# Substitutions in a nanobody against antibiotic biosynthesis monooxygenase

The target is antibiotic biosynthesis monooxygenase from Alphaproteobacteria: MKRSTFGQINRITTAAGKRDEVFQLVLTGSDKMPGCKSYVVGKDAENEDVIWVSEVWDSPDLQAASLKLPETGAAVEEAMSMIVTFETVATTAPTIAV

The starting nanobody, numbered sequentially along its chain: QVQLAETGGGLVQPGGARTLSCAASESKGFPHYTGWYRQAPGKPRELVAEIKFNDTTKYGDSLKGRFTISRDNAANTVNLQMNNLAPEDTALYYCNAFYIISEGRGDYWGQGTQVTVSS

Predicted complex (target, then binder):
Amino acid sequence: MKRSTFGQINRITTAAGKRDEVFQLVLTGSDKMPGCKSYVVGKDAENEDVIWVSEVWDSPDLQAASLKLPETGAAVEEAMSMIVTFETVATTAPTIAV
Amino acid sequence: QVQLAETGGGLVQPGGARTLSCAASESKGFPHYTGWYRQAPGKPRELVAEIKFNDTTKYGDSLKGRFTISRDNAANTVNLQMNNLAPEDTALYYCNAFYIISEGRGDYWGQGTQVTVSS
């Protein structure tokens, strides 16, 4: 039986001209997050102010713990002033197939 | 539209304990902070406790030690554990959370839940 995981699909709308800077902040420390199984960040193909983030974690607790990492927490604080909206558009229970 | 719902209020005897829970009506991701405020009749609203996205907490004066704020990530709630309750803790307790969502950037408030400590 495949292990259940915790997934989120998030949509970020940035202030005009801020997408590239926010994109880099969203990636900060993303390769060093315990329990993270997938972290895909994409610039919206049609809306120049929109970023999509698809996340897969072993648990909601491990996702929350990533925000306590100093580099990640600092990036969140810096991005706050450049974000118009941050919304979770879906919460999922992904099955990871390899 | 995001609405915050408080649960766990009611009547309690002095020295008793209560846990209040706050949940959002829709999942909008992590708010920057979630907090509890209270207002007794004839008194200003005051901070009870606050928890940030990174689990940093703060408490109103003289409430630390009796009251504990925590996040339950599995239930997606923010909880206030209140111990050794006294009549002066009688108040309407409000949940608030700071969101940056399409409905607006700022603080969102629940309608409140009454906690009454009777002698």

All structures and outcomes here are computed predictions, untested by experiment.

## Step 1: T56K + I101T

We try T56K + I101T, and predicted binding rises sharply. In CDR3, I101 rests against target E87, whereas T101 makes a backbone-to-backbone hydrogen bond with target F86. Binder S102 also gains a backbone bond to F86 and a contact with E87. Threonine suits extended backbones and may help the loop pair with this target strand. CDR2 position 56 has no lasting contact before or after, though its contribution cannot be excluded. Both substitutions enter the baseline, the best design so far.

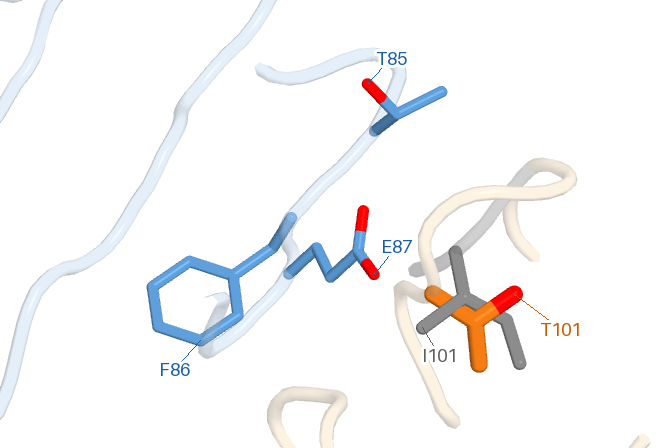
I101T, with the old side chain in gray, the new one in orange and target T85, F86 and E87 in blue. Here and below, any dashes link polar atoms that lie close in one sampled model; the description keeps to bonds found in a majority of the models.

## Step 2: N54D + E103R

Following N54D + E103R, the nanobody is predicted to bind much more weakly. In the baseline, binder N54 only grazes target L67 and K68, and binder E103 grazes target T85. Both substitutions alter charge, but the variant cannot be placed reliably on the target, and such faint contacts do not explain the loss. The baseline stays.

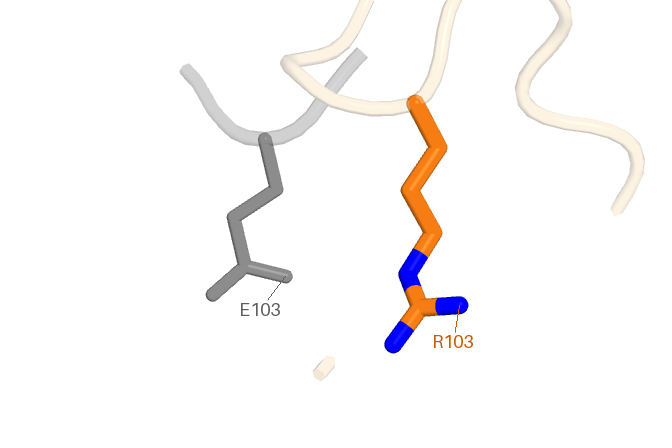
E103R overlaid on the baseline pose, with no target residue near enough to draw.

## Step 3: R105I

R105I is expected to be highly detrimental to binding and is dropped. In CDR3, R105 hydrogen-bonds to the backbone of target M80 and I83, where a helix gives way to a loop. Isoleucine's side chain is shorter and cannot donate hydrogen bonds, which plausibly explains why no dependable complex emerges.

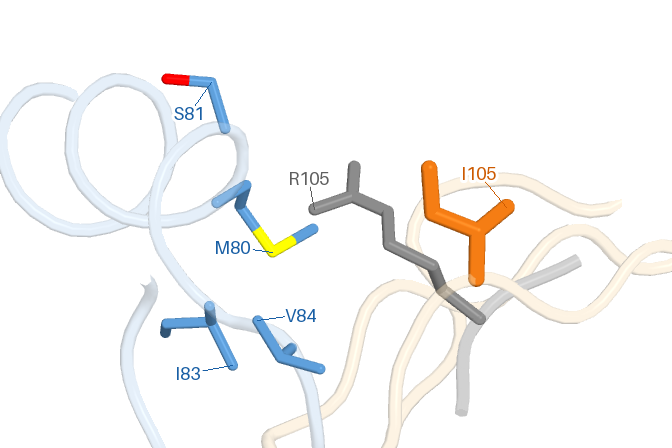
R105I overlaid on the baseline pose, beside target M80, S81, I83 and V84.

## Step 4: F53W + N54S + D55E

Modelled binding by the F53W + N54S + D55E variant falls far behind that of the baseline, which stands. In CDR2, F53 lies against target L67, G73, V76 and E77, D55 forms a salt bridge with target K68, and N54 is peripheral. Tryptophan may crowd this helical surface, or the longer glutamate may misplace the charge. The variant's position is uncertain, and the causes cannot be separated.

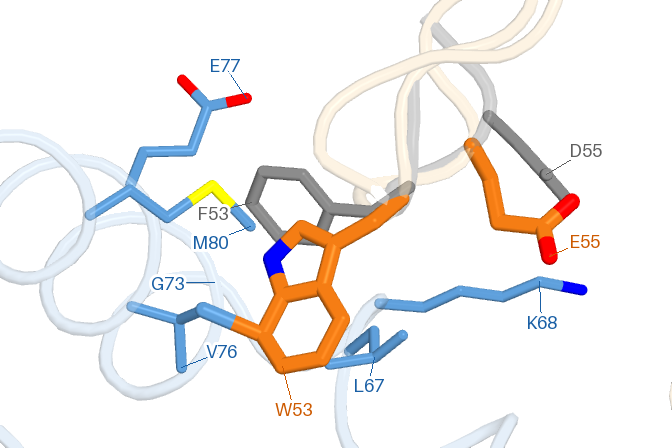
F53W and D55E with target L67, K68, G73, V76, E77 and M80.

## Step 5: I100L + G104Q + R105Y

With I100L + G104Q + R105Y, predicted association deteriorates greatly, and none is kept. In the baseline's CDR3, I100 nestles against target I83, T85 and F86, while G104 skims target V84 and T85. The variant has no well-defined binding mode. Losing the hydrogen bonds of binder R105 could suffice, so we learn little about the other substitutions.

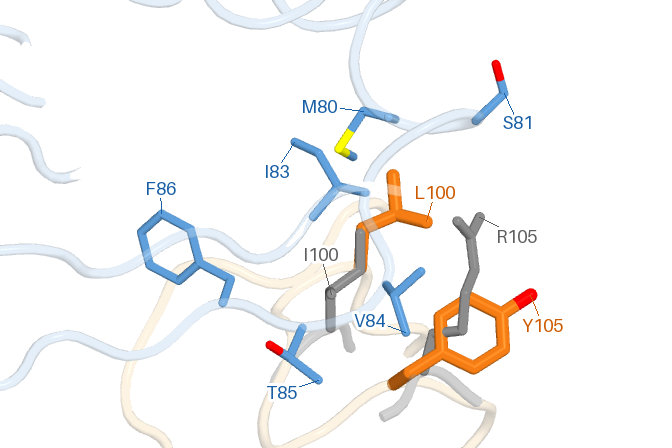
I100L and R105Y overlaid on the baseline pose, near target M80, I83, T85 and F86.

## Step 6: K28Y + R105W

We try K28Y + R105W, and computed binding drops steeply. In the baseline's CDR1, K28 bonds to target T88 backbone to backbone, which tyrosine could in principle also do. The variant's contacts are unresolved, but R105W is the stronger suspect, since a rigid ring poorly mimics arginine's flexible reach to the target backbone. The baseline is unchanged.

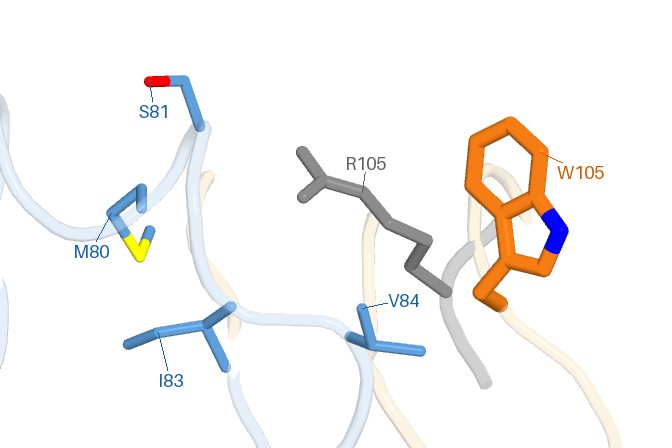
R105W overlaid on the baseline pose, beside target M80, S81, I83 and V84.

## Step 7: F30W + S102G + G104W

Following F30W + S102G + G104W, the nanobody is expected to bind far more weakly, so the baseline remains. F30, in CDR1, occupies a hydrophobic patch formed by target L67, V76, M80 and F86. Tryptophan may be too bulky there or at binder position 104, and glycine at 102 may loosen the pairing with target F86. Without a trustworthy structure of the variant, these remain guesses.

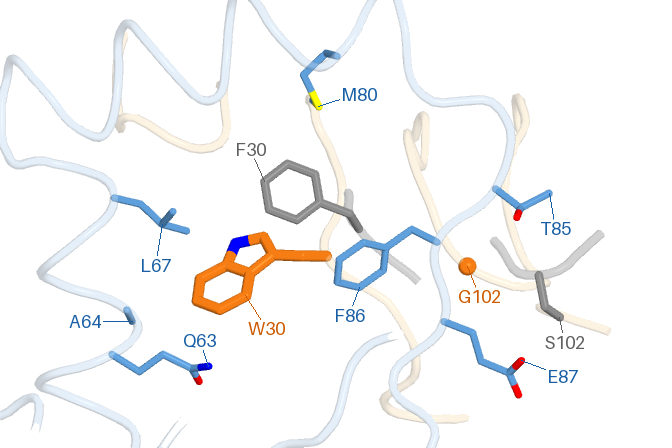
F30W and S102G overlaid on the baseline pose, with target residues including L67, M80, F86 and E87.

## Step 8: K52Y + R105Q

K52Y + R105Q is predicted to harm binding severely and is discarded. Tyrosine removes the charge behind the salt bridge from K52, in CDR2, to target E77. Glutamine can donate hydrogen bonds, but it is neutral and shorter than arginine, so it may miss the backbone of target M80 and I83. Either change could explain why the variant finds no convincing placement.

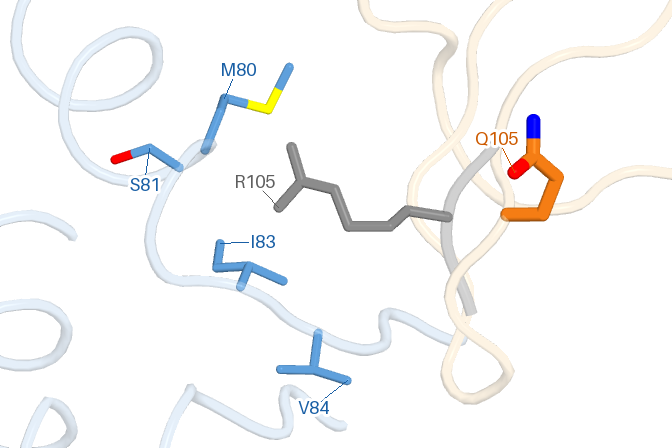
R105Q overlaid on the baseline pose, beside target M80, S81, I83 and V84.

## Step 9: G29R + G104R

Computed binding by the G29R + G104R variant trails the baseline by a wide margin, and neither substitution is retained. Binder G29 brushes target F86, and binder G104 lies by the same strand. The arginines' contacts cannot be assigned. Glycine may matter here because it takes little room and permits unusual backbone angles.

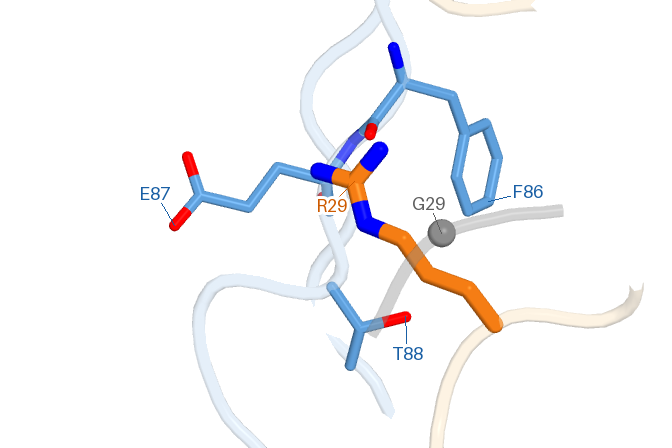
G29R overlaid on the baseline pose, near target F86, E87 and T88.

## Step 10: K28R

With K28R, modelled association improves. The backbone bond to target T88 persists, and the arginine adds a salt bridge with target E87. Its longer side chain and broad charged tip probably reach the carboxylate more readily than lysine can. K28R joins the baseline.

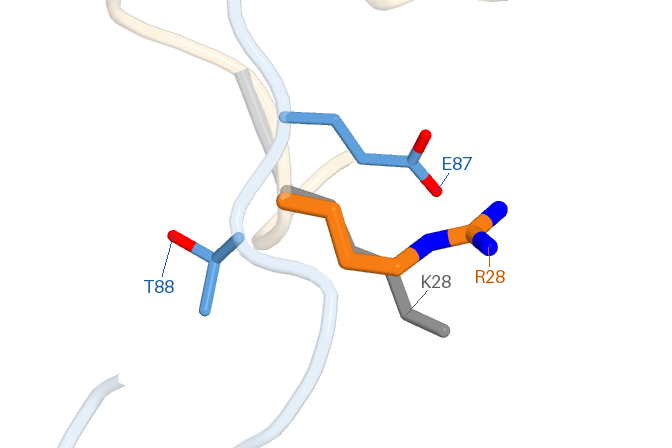
K28R with target E87 and T88.

## Step 11: F30Y + T101N

We try F30Y + T101N, and predicted binding falls heavily, leaving no reliable picture of the complex. Tyrosine would bring a hydroxyl into the hydrophobic patch around target L67 and M80. Asparagine favors strand geometry less than threonine and might disturb the backbone bond to target F86. Either could be responsible, and the baseline stays.

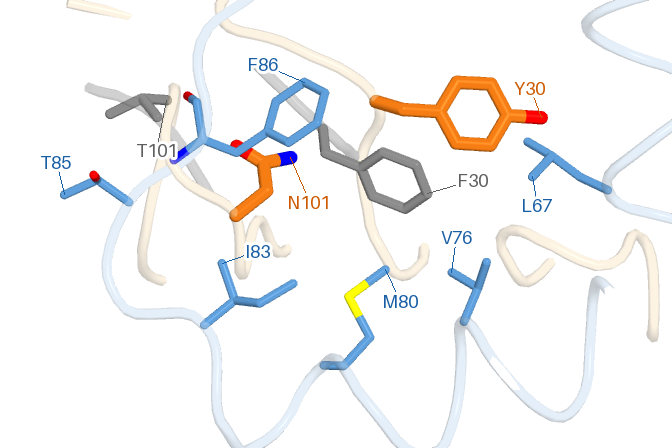
F30Y and T101N overlaid on the baseline pose, with target residues including L67, V76, M80 and F86.

## Step 12: F30L + R105P

Following F30L + R105P, the nanobody is computed to bind much more weakly, and the pair is dropped. The new contacts are uncertain. Leucine is smaller than phenylalanine but still suits a hydrophobic patch. Proline cannot replace arginine's bonds to target M80 and I83, and it also constrains CDR3, making it the likelier cause.

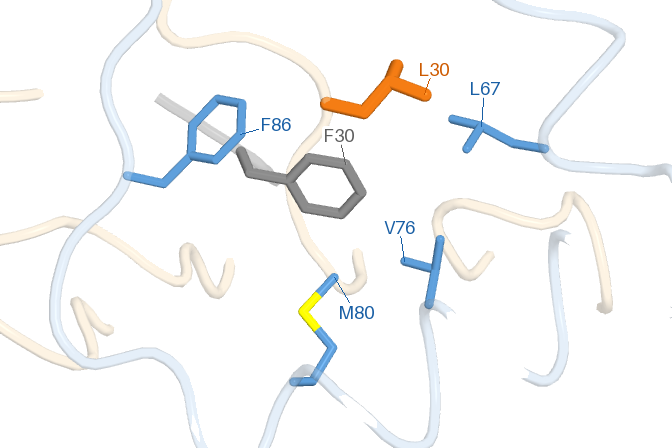
F30L overlaid on the baseline pose, against target L67, V76, M80 and F86.

## Step 13: F30L + N54Y + R105P

F30L + N54Y + R105P is expected to be strongly detrimental relative to the baseline, which is retained. Adding tyrosine at the interface rim, near target L67 and K68, does not rescue the previous pair or restore a credible complex. The missing binder R105 is again the simplest explanation.

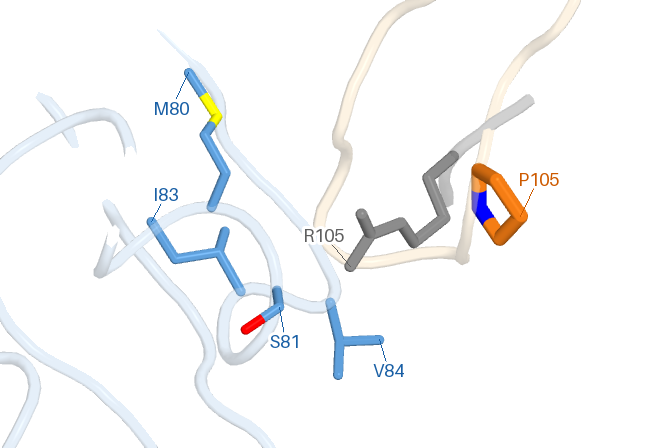
R105P overlaid on the baseline pose, beside target M80, S81, I83 and V84.

## Step 14: P31L + S102N + G106R

Predicted binding by the P31L + S102N + G106R variant surpasses that of the baseline. Binder N102 keeps serine's backbone bond to target F86 and its contact with E87. Binder positions 31 and 106 have no lasting target contact before or after.

The differences appear elsewhere. Binder I100 now reaches target M80, and binder R28 trades its salt bridge with target E87 for hydrogen bonds to the backbone of T88 and V89. The loops may have settled differently, but no single substitution can be credited. All three enter the baseline.

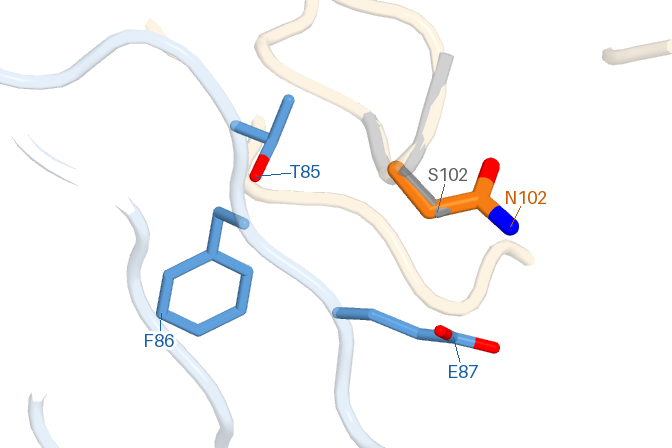
S102N with target T85, F86 and E87.

## Step 15: R28P

With R28P, computed association deteriorates, so arginine stays. Binder R28 bonds to the backbone of target T88 and V89, whereas P28 holds no persistent contact. Proline lacks both a backbone NH and side-chain donors, which probably makes it a poor partner for this strand.

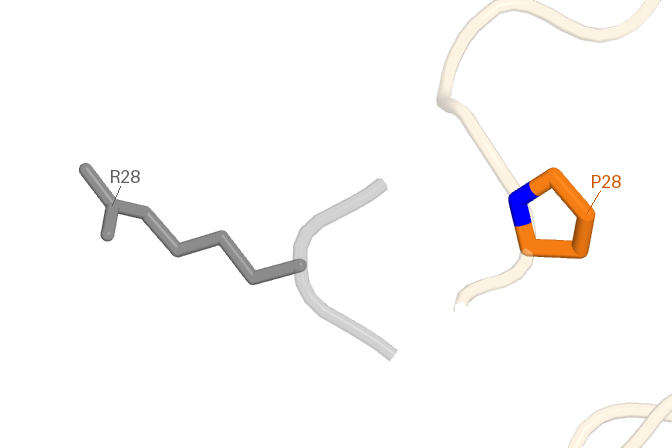
R28P with the baseline binder overlaid on the new pose and no target residue near enough to draw.

## Step 16: F30L + H32I + E103R

We try F30L + H32I + E103R, and predicted binding holds about steady, leaving the baseline in place. Binder L30 keeps contact with target M80 and F86 but loses L67 and V76. Binder I32 touches target M80 as histidine does, and binder F53 gains contact with M80, perhaps compensating. Binder R103 has no stable contact, and binder R28 loses its bond to target V89.

This tolerance points toward R105P as the problem in steps 12 and 13, and tentatively toward N54D in step 2, although the surrounding sequences differ.

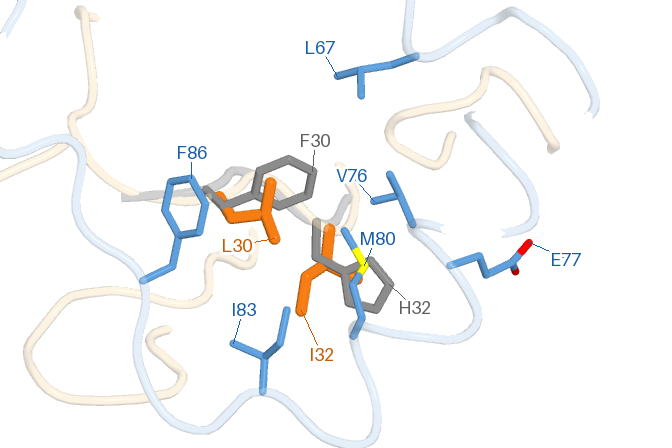
F30L and H32I with target L67, V76, E77, M80, I83 and F86.

## What this target wants from a binder

The best design comes from step 14, carries K28R + P31L + T56K + I101T + S102N + G106R, and is predicted to bind far better than the start.

Its sequence is: QVQLAETGGGLVQPGGARTLSCAASESRGFLHYTGWYRQAPGKPRELVAEIKFNDKTKYGDSLKGRFTISRDNAANTVNLQMNNLAPEDTALYYCNAFYITNEGRRDYWGQGTQVTVSS

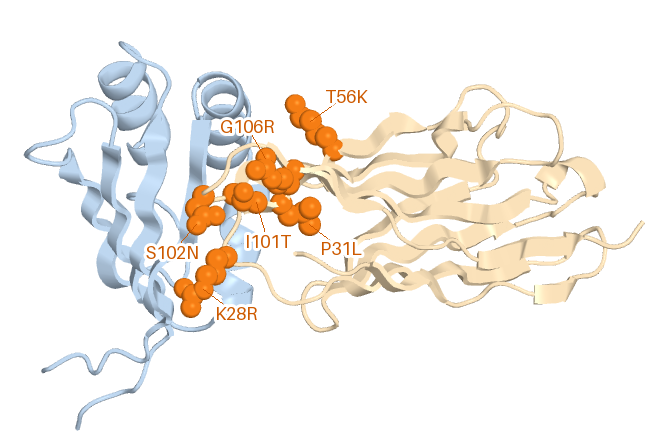
The final complex, with the target in pale blue, the binder in pale orange and side chains that differ from the start as orange spheres.

The predictions favor a binder that hydrogen-bonds to the target's exposed backbone. Binder T101 and either serine or asparagine at 102 pair with target F86. At binder position 28, arginine does better than lysine or proline and engages target T88 and V89. Binder R105 bonds to target M80 and I83, and every variant lacking it fares far worse, including one with no other change.

They also favor hydrophobic side chains at binder positions 30, 53 and 100, which together cover target L67, V76, M80, I83 and F86. Binder H32 adds contact with M80, and leucine at 30 with isoleucine at 32 is tolerated in one combination. Beside this patch, the best design keeps complementary charges, with binder K52 facing target E77 and binder D55 facing target K68.

The predictions argue most directly against replacing binder R105 or putting proline at 28. Larger aromatics at binder positions 30 and 53, and bulky replacements for G29 and G104, also look unfavorable, but that evidence comes only from combined substitutions.